# Shaping a minibinder against a Bifidobacterium relaxase domain

The starting design is an 86-residue minibinder that lays two helices against a relaxase/mobilization nuclease domain-containing protein from Bifidobacterium.

Target sequence: MAVVKLGSKVKTNLAGTIRYVINPIKNGGGRLVYASYSHERHDANMLAEPMIHDLERCANGLRANGVLALHLKHSFSPDENVTAEQVHELGVMLAEAITGGDYKYVVSTHMDRHHLHNHIVICAANRRSGRKDAPYPQEHRPMACYQRRTVPSRGPERAEEPRC

Starting binder: MPDESQFKVSLELLHSLLTVLLEGGVFDVEVTGDYIKVRPRNGDDPDPDEIYRFKVTSPDVPIPRSQLSRVFRRLLRFLLFDEDDD

Predicted starting complex, target first:
């Protein structure tokens, strides 16, 4: 069974943290990277910019405490009979369950030494607090950059969609 | 709007979710019969409405999405805004 450990709170250099997390040497050449808000998998600055934008628009005390993001490690024992793809999917499901769609996040799956683990970076800005007239998160970028093989099942089969 | 939408949570995902809750130090987790109870730790007599119960009756645990969101929103707020002695 997997163990989640709270890493450090990210207080500076969010792009640097994302660059470390998505380092292609450890994650299958970038194949095992997912961002909830972008199809980008390789450019840390492009992944960090929307998080920074949310942080800059946050009206509450987030900037007073200085936390930009939370960094979680989701580790699997070497004794687990799991593939890197299974670990990655579980990490994405974990991040989605934790954030509930209210925070941007990035998941990257690393293959270190003899075990698999996910790095999950969750932006500290809550997209619903302090925001007006934003009924849906809207990515302003074209949605053509990343394609997971089974993405079509993400939206339609979620029963919570009925809320409108 | 009825909050009837549910996340189907595998045992592997459930274990990971519980580990996050325990790591944060905000909740106590207790197994009673075929229920998992999640309640705030260190509250002064927590409101009964803040005790969450998840019934384990199948290989997949159906969890109301609204309950999951409330629990983790509370956890994330604590972790992201707790700067007093960082």

The binder's first helix runs along the target's N-terminal residues and rests on its Leu90, Met93 and Leu94. The second helix covers the target's Ala97, Ile98 and Tyr103 and leads into an acidic tail. All structures and outcomes here are model predictions, untested by experiment. Each step makes one or two substitutions in the baseline, the best design so far.

## The first helix and the target's N-terminal strand

Is it correct to say that T19Q, in the first helix, outperforms the starting design? It is: predicted binding improves. Thr19 only packs against the target's Val3 and Val4. Gln19 keeps that packing and adds hydrogen bonds to the backbone of Ala2 and Val4, as suits a long amide beside an exposed strand. This seems to outweigh the packing that the binder's Ser16 and Glu23 lose on the target's His74 and Lys5. T19Q joins the baseline.

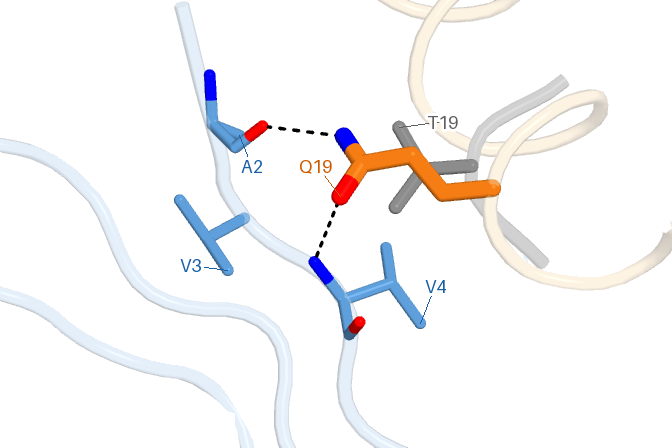
T19Q beside the target's Ala2, Val3 and Val4, with the old side chain gray, the new one orange and target residues blue. Each close-up shows one of several predicted models, with close polar atoms joined by dashes; a bond that most other predictions lack is treated as absent in the text.

What is the outcome of V20M in the first helix together with R77V in the second? A large reduction in predicted binding. Val20 touches the target's Val4 and Ile98, whereas Met20 keeps only Val4, and Val77 gives up arginine's faint contact with Tyr103 and Pro135. The binder shifts, and although its Asp84 gains a salt bridge to the target's Lys11, Gln19 loses its bond to Ala2. Either substitution could be responsible.

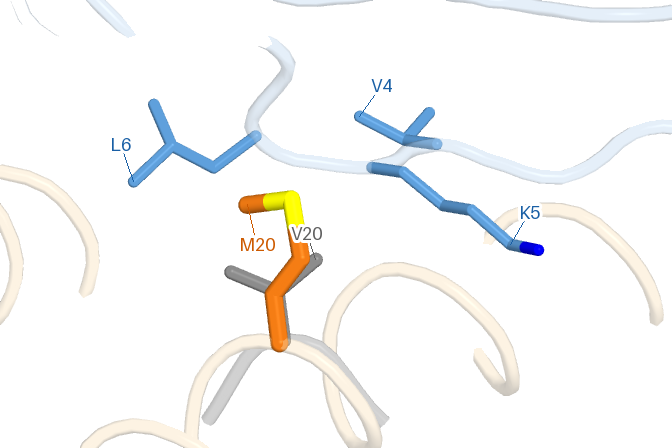
V20M near the target's Val4, Lys5 and Leu6, with the old binder laid onto the new pose.

## The hydrophobic face around the target's Ile98

Would F72R, in the second helix, bind more weakly than the baseline, or more strongly? Much more weakly, the model predicts. Phe72 packs on the target's Ile98. Arg72 still touches it, reaches Thr99 and Gly100, and hydrogen-bonds to the backbone of Ala97 and Ile98, but the binder moves. The added bonds probably cannot make up for putting a charge where a nonpolar ring sat.

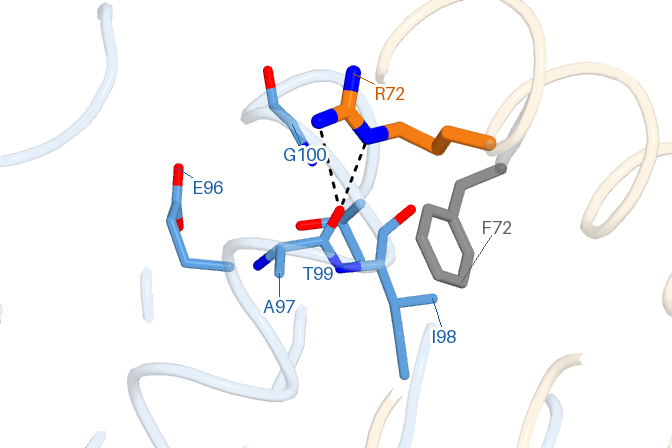
F72R by the target's Ala97, Ile98, Thr99 and Gly100, with the old binder laid onto the new pose.

Hypothetically, would L17R and L76Y, one in each helix, make the binder worse or better? Far worse in the prediction, with no reliable placement on the target. In the baseline, Leu17 packs on the target's Leu94 and Ala97, and Leu76 on Ile98 and Tyr103. A buried charge or an oversized ring could each disrupt this greasy surface, and the pair does not tell us which matters.

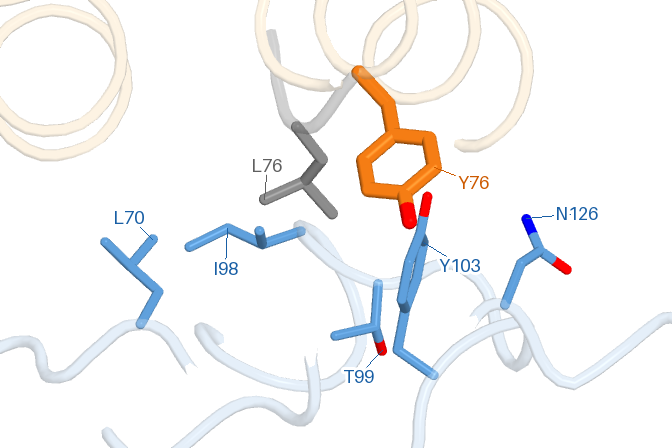
L76Y near the target's Leu70, Ile98 and Tyr103, with the variant laid onto the earlier pose.

In which direction do S16T and Q19M, both in the first helix, push binding? Sharply downward, by prediction, and the docking becomes uncertain. Ser16 hydrogen-bonds to the target's His74 and packs on Leu94, where threonine's extra methyl may not fit. Methionine also lacks the amide with which Gln19 holds the target's backbone. Both explanations are plausible, but neither is isolated.

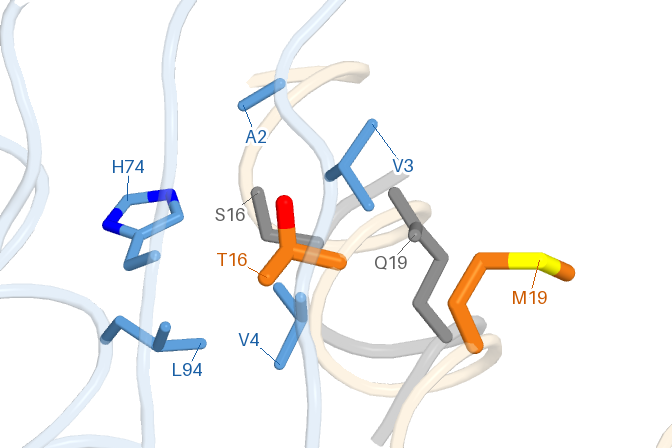
S16T and Q19M near the target's Ala2, Val4, His74 and Leu94, with the variant laid onto the earlier pose.

Is it correct to say that F72W, paired with D85E in the tail, outperforms the baseline? No, it is predicted to underperform badly, and no trustworthy arrangement emerges. Asp85 has no lasting target contact, and glutamate keeps its charge. Suspicion therefore falls on tryptophan, which may be too bulky for Phe72's place on the target's Ile98, though it is not tried alone.

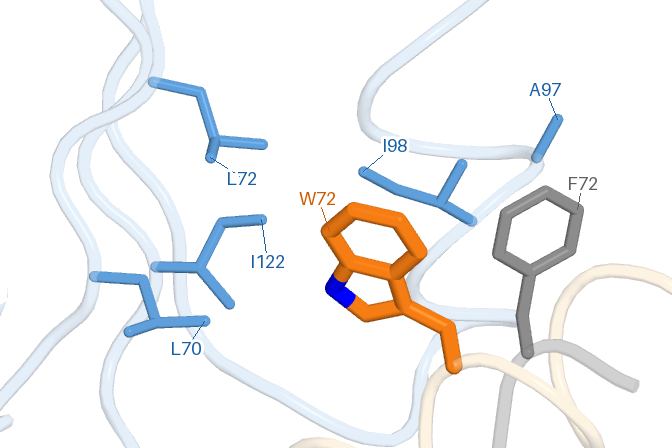
F72W among the target's Leu70, Leu72, Ala97, Ile98 and Ile122.

What is the outcome of V20F by itself? A reduction in predicted binding. Phe20 keeps valine's contacts with the target's Val4 and Ile98 and adds Leu72. Yet the binder shifts, and its Leu79 trades the target's Leu6 for Leu70. The ring probably gains its extra contact by displacing the helices.

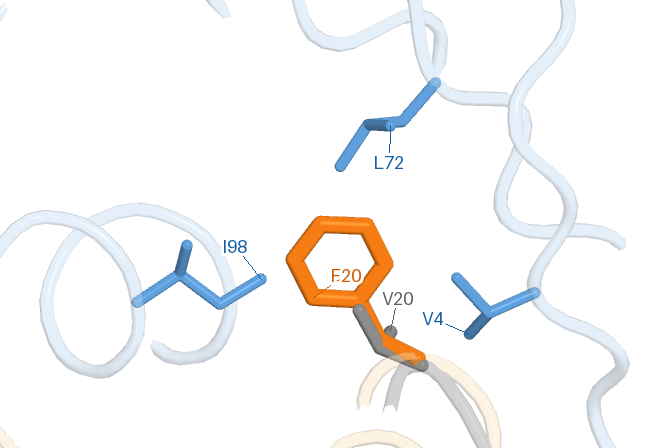
V20F with the target's Val4, Leu72 and Ile98, the old binder laid onto the new pose.

Would F72H bind more weakly than the baseline, or more strongly? Much more weakly, most likely, as the model cannot settle on how it docks. Histidine keeps a ring at this second-helix position, but a smaller and more polar one. The target's Ile98 appears to favor a nonpolar partner of phenylalanine's size.

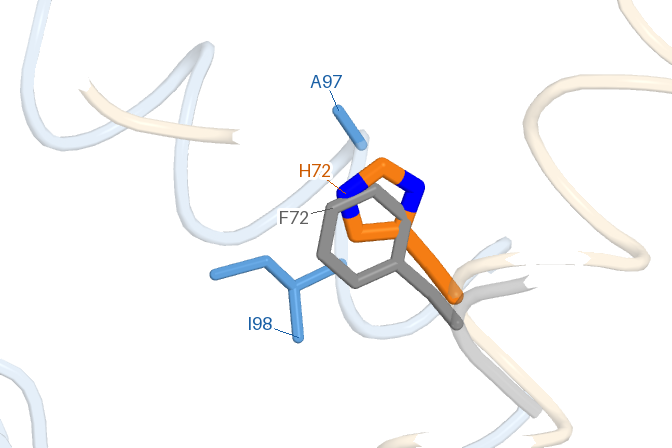
F72H next to the target's Ala97 and Ile98, with the variant laid onto the earlier pose.

Hypothetically, would V20L with D85S make the binder worse or better? Worse, according to the model. Leu20 touches the target's Leu6 and Leu72 instead of Val4 and Ile98, and the neighboring Gln19 stops packing on Val3 and Val4. Tail position 85 makes no steady contact either way, so the longer side chain at 20 is the likelier cause.

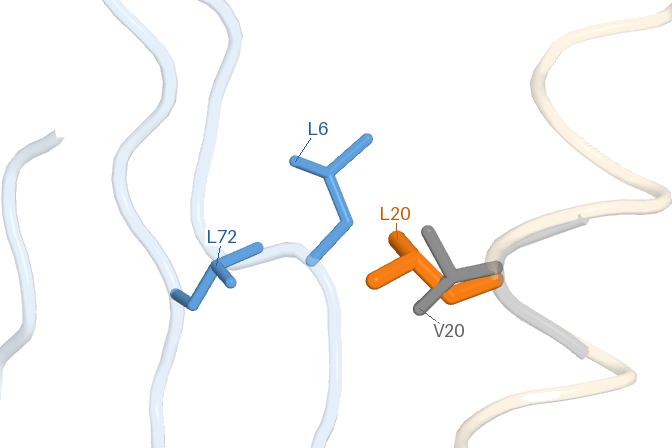
V20L beside the target's Leu6 and Leu72, with the old binder laid onto the new pose.

In which direction does L68F, in the second helix, push binding? Downward, in the prediction. Leucine and phenylalanine both pack on the target's Ala97, and nothing else changes, so the contacts do not explain the loss.

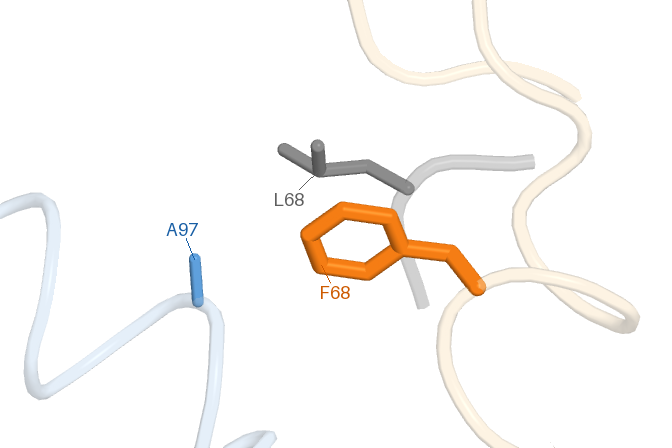
L68F against the target's Ala97.

## The polar rim and the tail

Is it correct to say that E23Q in the first helix, with F81Y in the tail, outperforms the baseline? Yes, it is expected to bind better. Glu23 only packs on the target's Leu6, while Gln23 also hydrogen-bonds to the backbone of Val4 and Leu6. Unlike a carboxylate, an amide can both donate and accept such bonds. The binder shifts, and Tyr81 loses Phe81's packing on the target's Asn60 and Arg63. Gln23 looks like the source of the gain, though it is not isolated, and both substitutions enter the baseline.

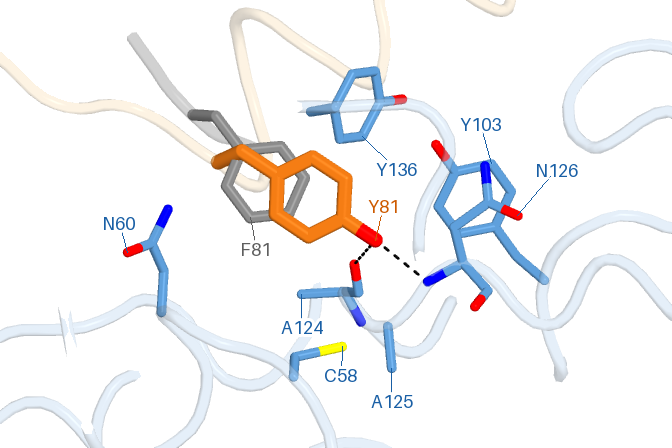
F81Y with the target's Asn60, Tyr103, Ala124 and Tyr136.

What is the outcome of F7V, in the binder's first strand, combined with Y81K? A predicted improvement. Position 7 makes no steady target contact before or after, and Lys81 only grazes the target's Lys9 and Val67. As the pose adjusts, however, the binder's Asp82 hydrogen-bonds to the backbone of Val67, and its Glu83 forms a salt bridge with Lys9. The benefit may be indirect, through a better-placed tail. Both substitutions are carried forward.

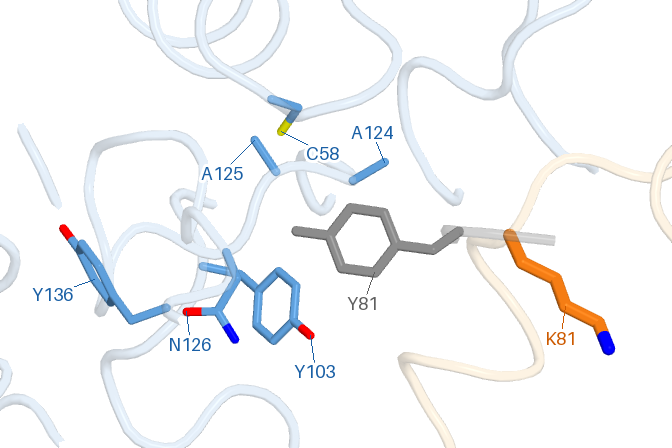
Y81K with the target's Cys58, Tyr103, Ala124 and Tyr136.

## Across the helices and loops

Would V20L with L76M bind more weakly than this baseline, or more strongly? More weakly, the model suggests. Val20 now touches only the target's Ile98, and Leu20 adds Val4, Leu6 and Leu72. In the second helix, Met76 keeps Tyr103 but exchanges Ile98 for Ile122, and the binder moves. Crowding at 20 would fit the earlier steps, although methionine may share the blame.

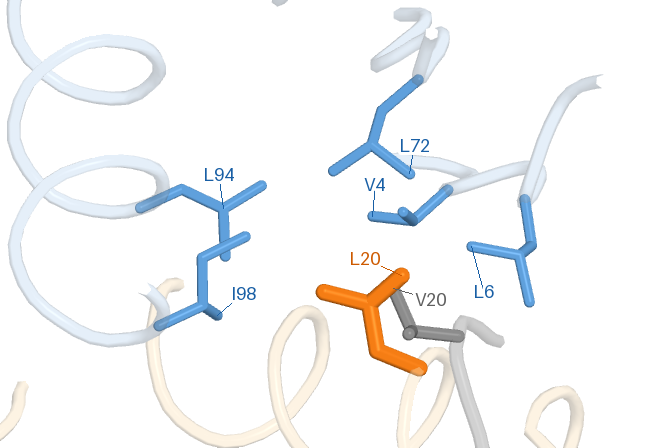
V20L among the target's Val4, Leu6, Leu72, Leu94 and Ile98.

Hypothetically, would the loop substitutions D60R and K81Y make the binder worse or better? Worse, by prediction. Binder position 60 has no lasting target contact with either side chain, and Tyr81 loses lysine's light touch. The pose shifts, and the tail's bond to the target's Val67 and salt bridge to Lys9 both disappear. This supports the idea that Lys81 helps position the tail, though D60R could contribute.

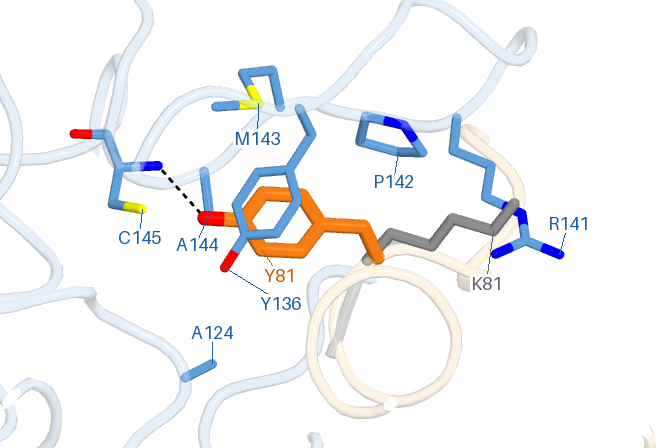
K81Y with the target's Ala124, Tyr136, Arg141 and Met143, the old binder laid onto the new pose.

In which direction does Q19H, in the first helix, push binding? Downward, as modelled. His19 still packs on the target's Val3 and Val4 but loses the backbone bonds to Ala2 and Val4. New packing by the binder's Leu13, Val20 and Leu79 does not compensate, which suggests that those hydrogen bonds are what make glutamine valuable.

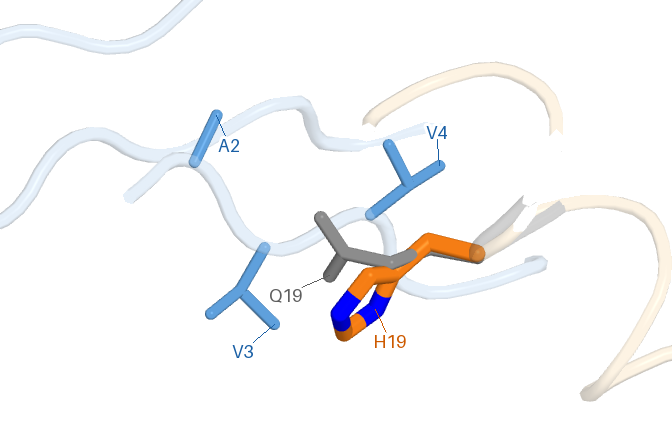
Q19H beside the target's Ala2, Val3 and Val4, with the old binder laid onto the new pose.

Is it correct to say that F72R outperforms the baseline, now that the rim and tail have changed? No, it is again predicted to underperform, though less severely. Arg72 adds the same backbone bonds to the target's Ala97 and Ile98, but the binder shifts and its Leu17 lifts off Leu94 and Ala97. The new polar contacts seem to come at the cost of hydrophobic fit.

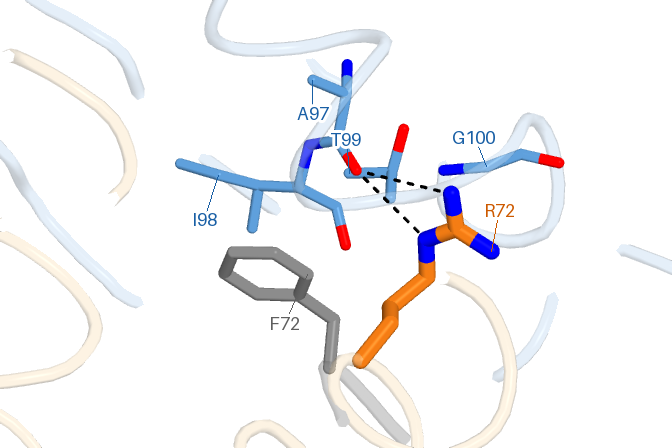
F72R by the target's Ala97, Ile98, Thr99 and Gly100, with the old binder laid onto the new pose.

## What this target wants

The best design carries F7V, T19Q, E23Q and F81K. It is predicted to bind far better than the start, with a confidently modelled interface.

Final binder: MPDESQVKVSLELLHSLLQVLLQGGVFDVEVTGDYIKVRPRNGDDPDPDEIYRFKVTSPDVPIPRSQLSRVFRRLLRFLLKDEDDD

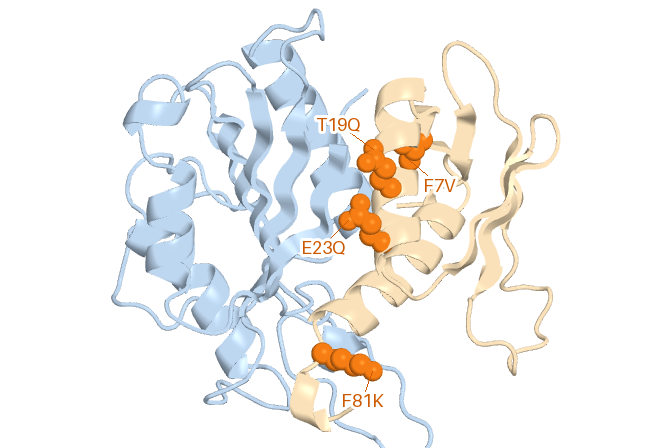
The final complex, with the target pale blue, the binder pale orange and the side chains that differ from the start as orange spheres.

The predictions favor a snug nonpolar center. The binder's Leu13, Leu17 and Leu68 cover the target's Met93, Leu94 and Ala97, while Val20, Phe72 and Leu76 gather around Ile98, and Leu79 and Leu80 extend the patch to Leu6 and Leu70. Position 20 does best with compact valine, and position 72 with phenylalanine.

Around that center, they favor well-placed polar groups. Glutamines at binder positions 19 and 23 hydrogen-bond to the target's N-terminal backbone, Ser16 bonds to His74, and Arg73 pairs with Asp102. With lysine at 81, the tail's Asp82 meets the target's Arg63, and Glu83 meets Lys9 and Lys11.

The predictions argue against extra bulk at 20 or 68, charged or polar replacements at 72, and losing the amide at 19. Be wary, too, of a substitution that adds contacts of its own while unseating its neighbors.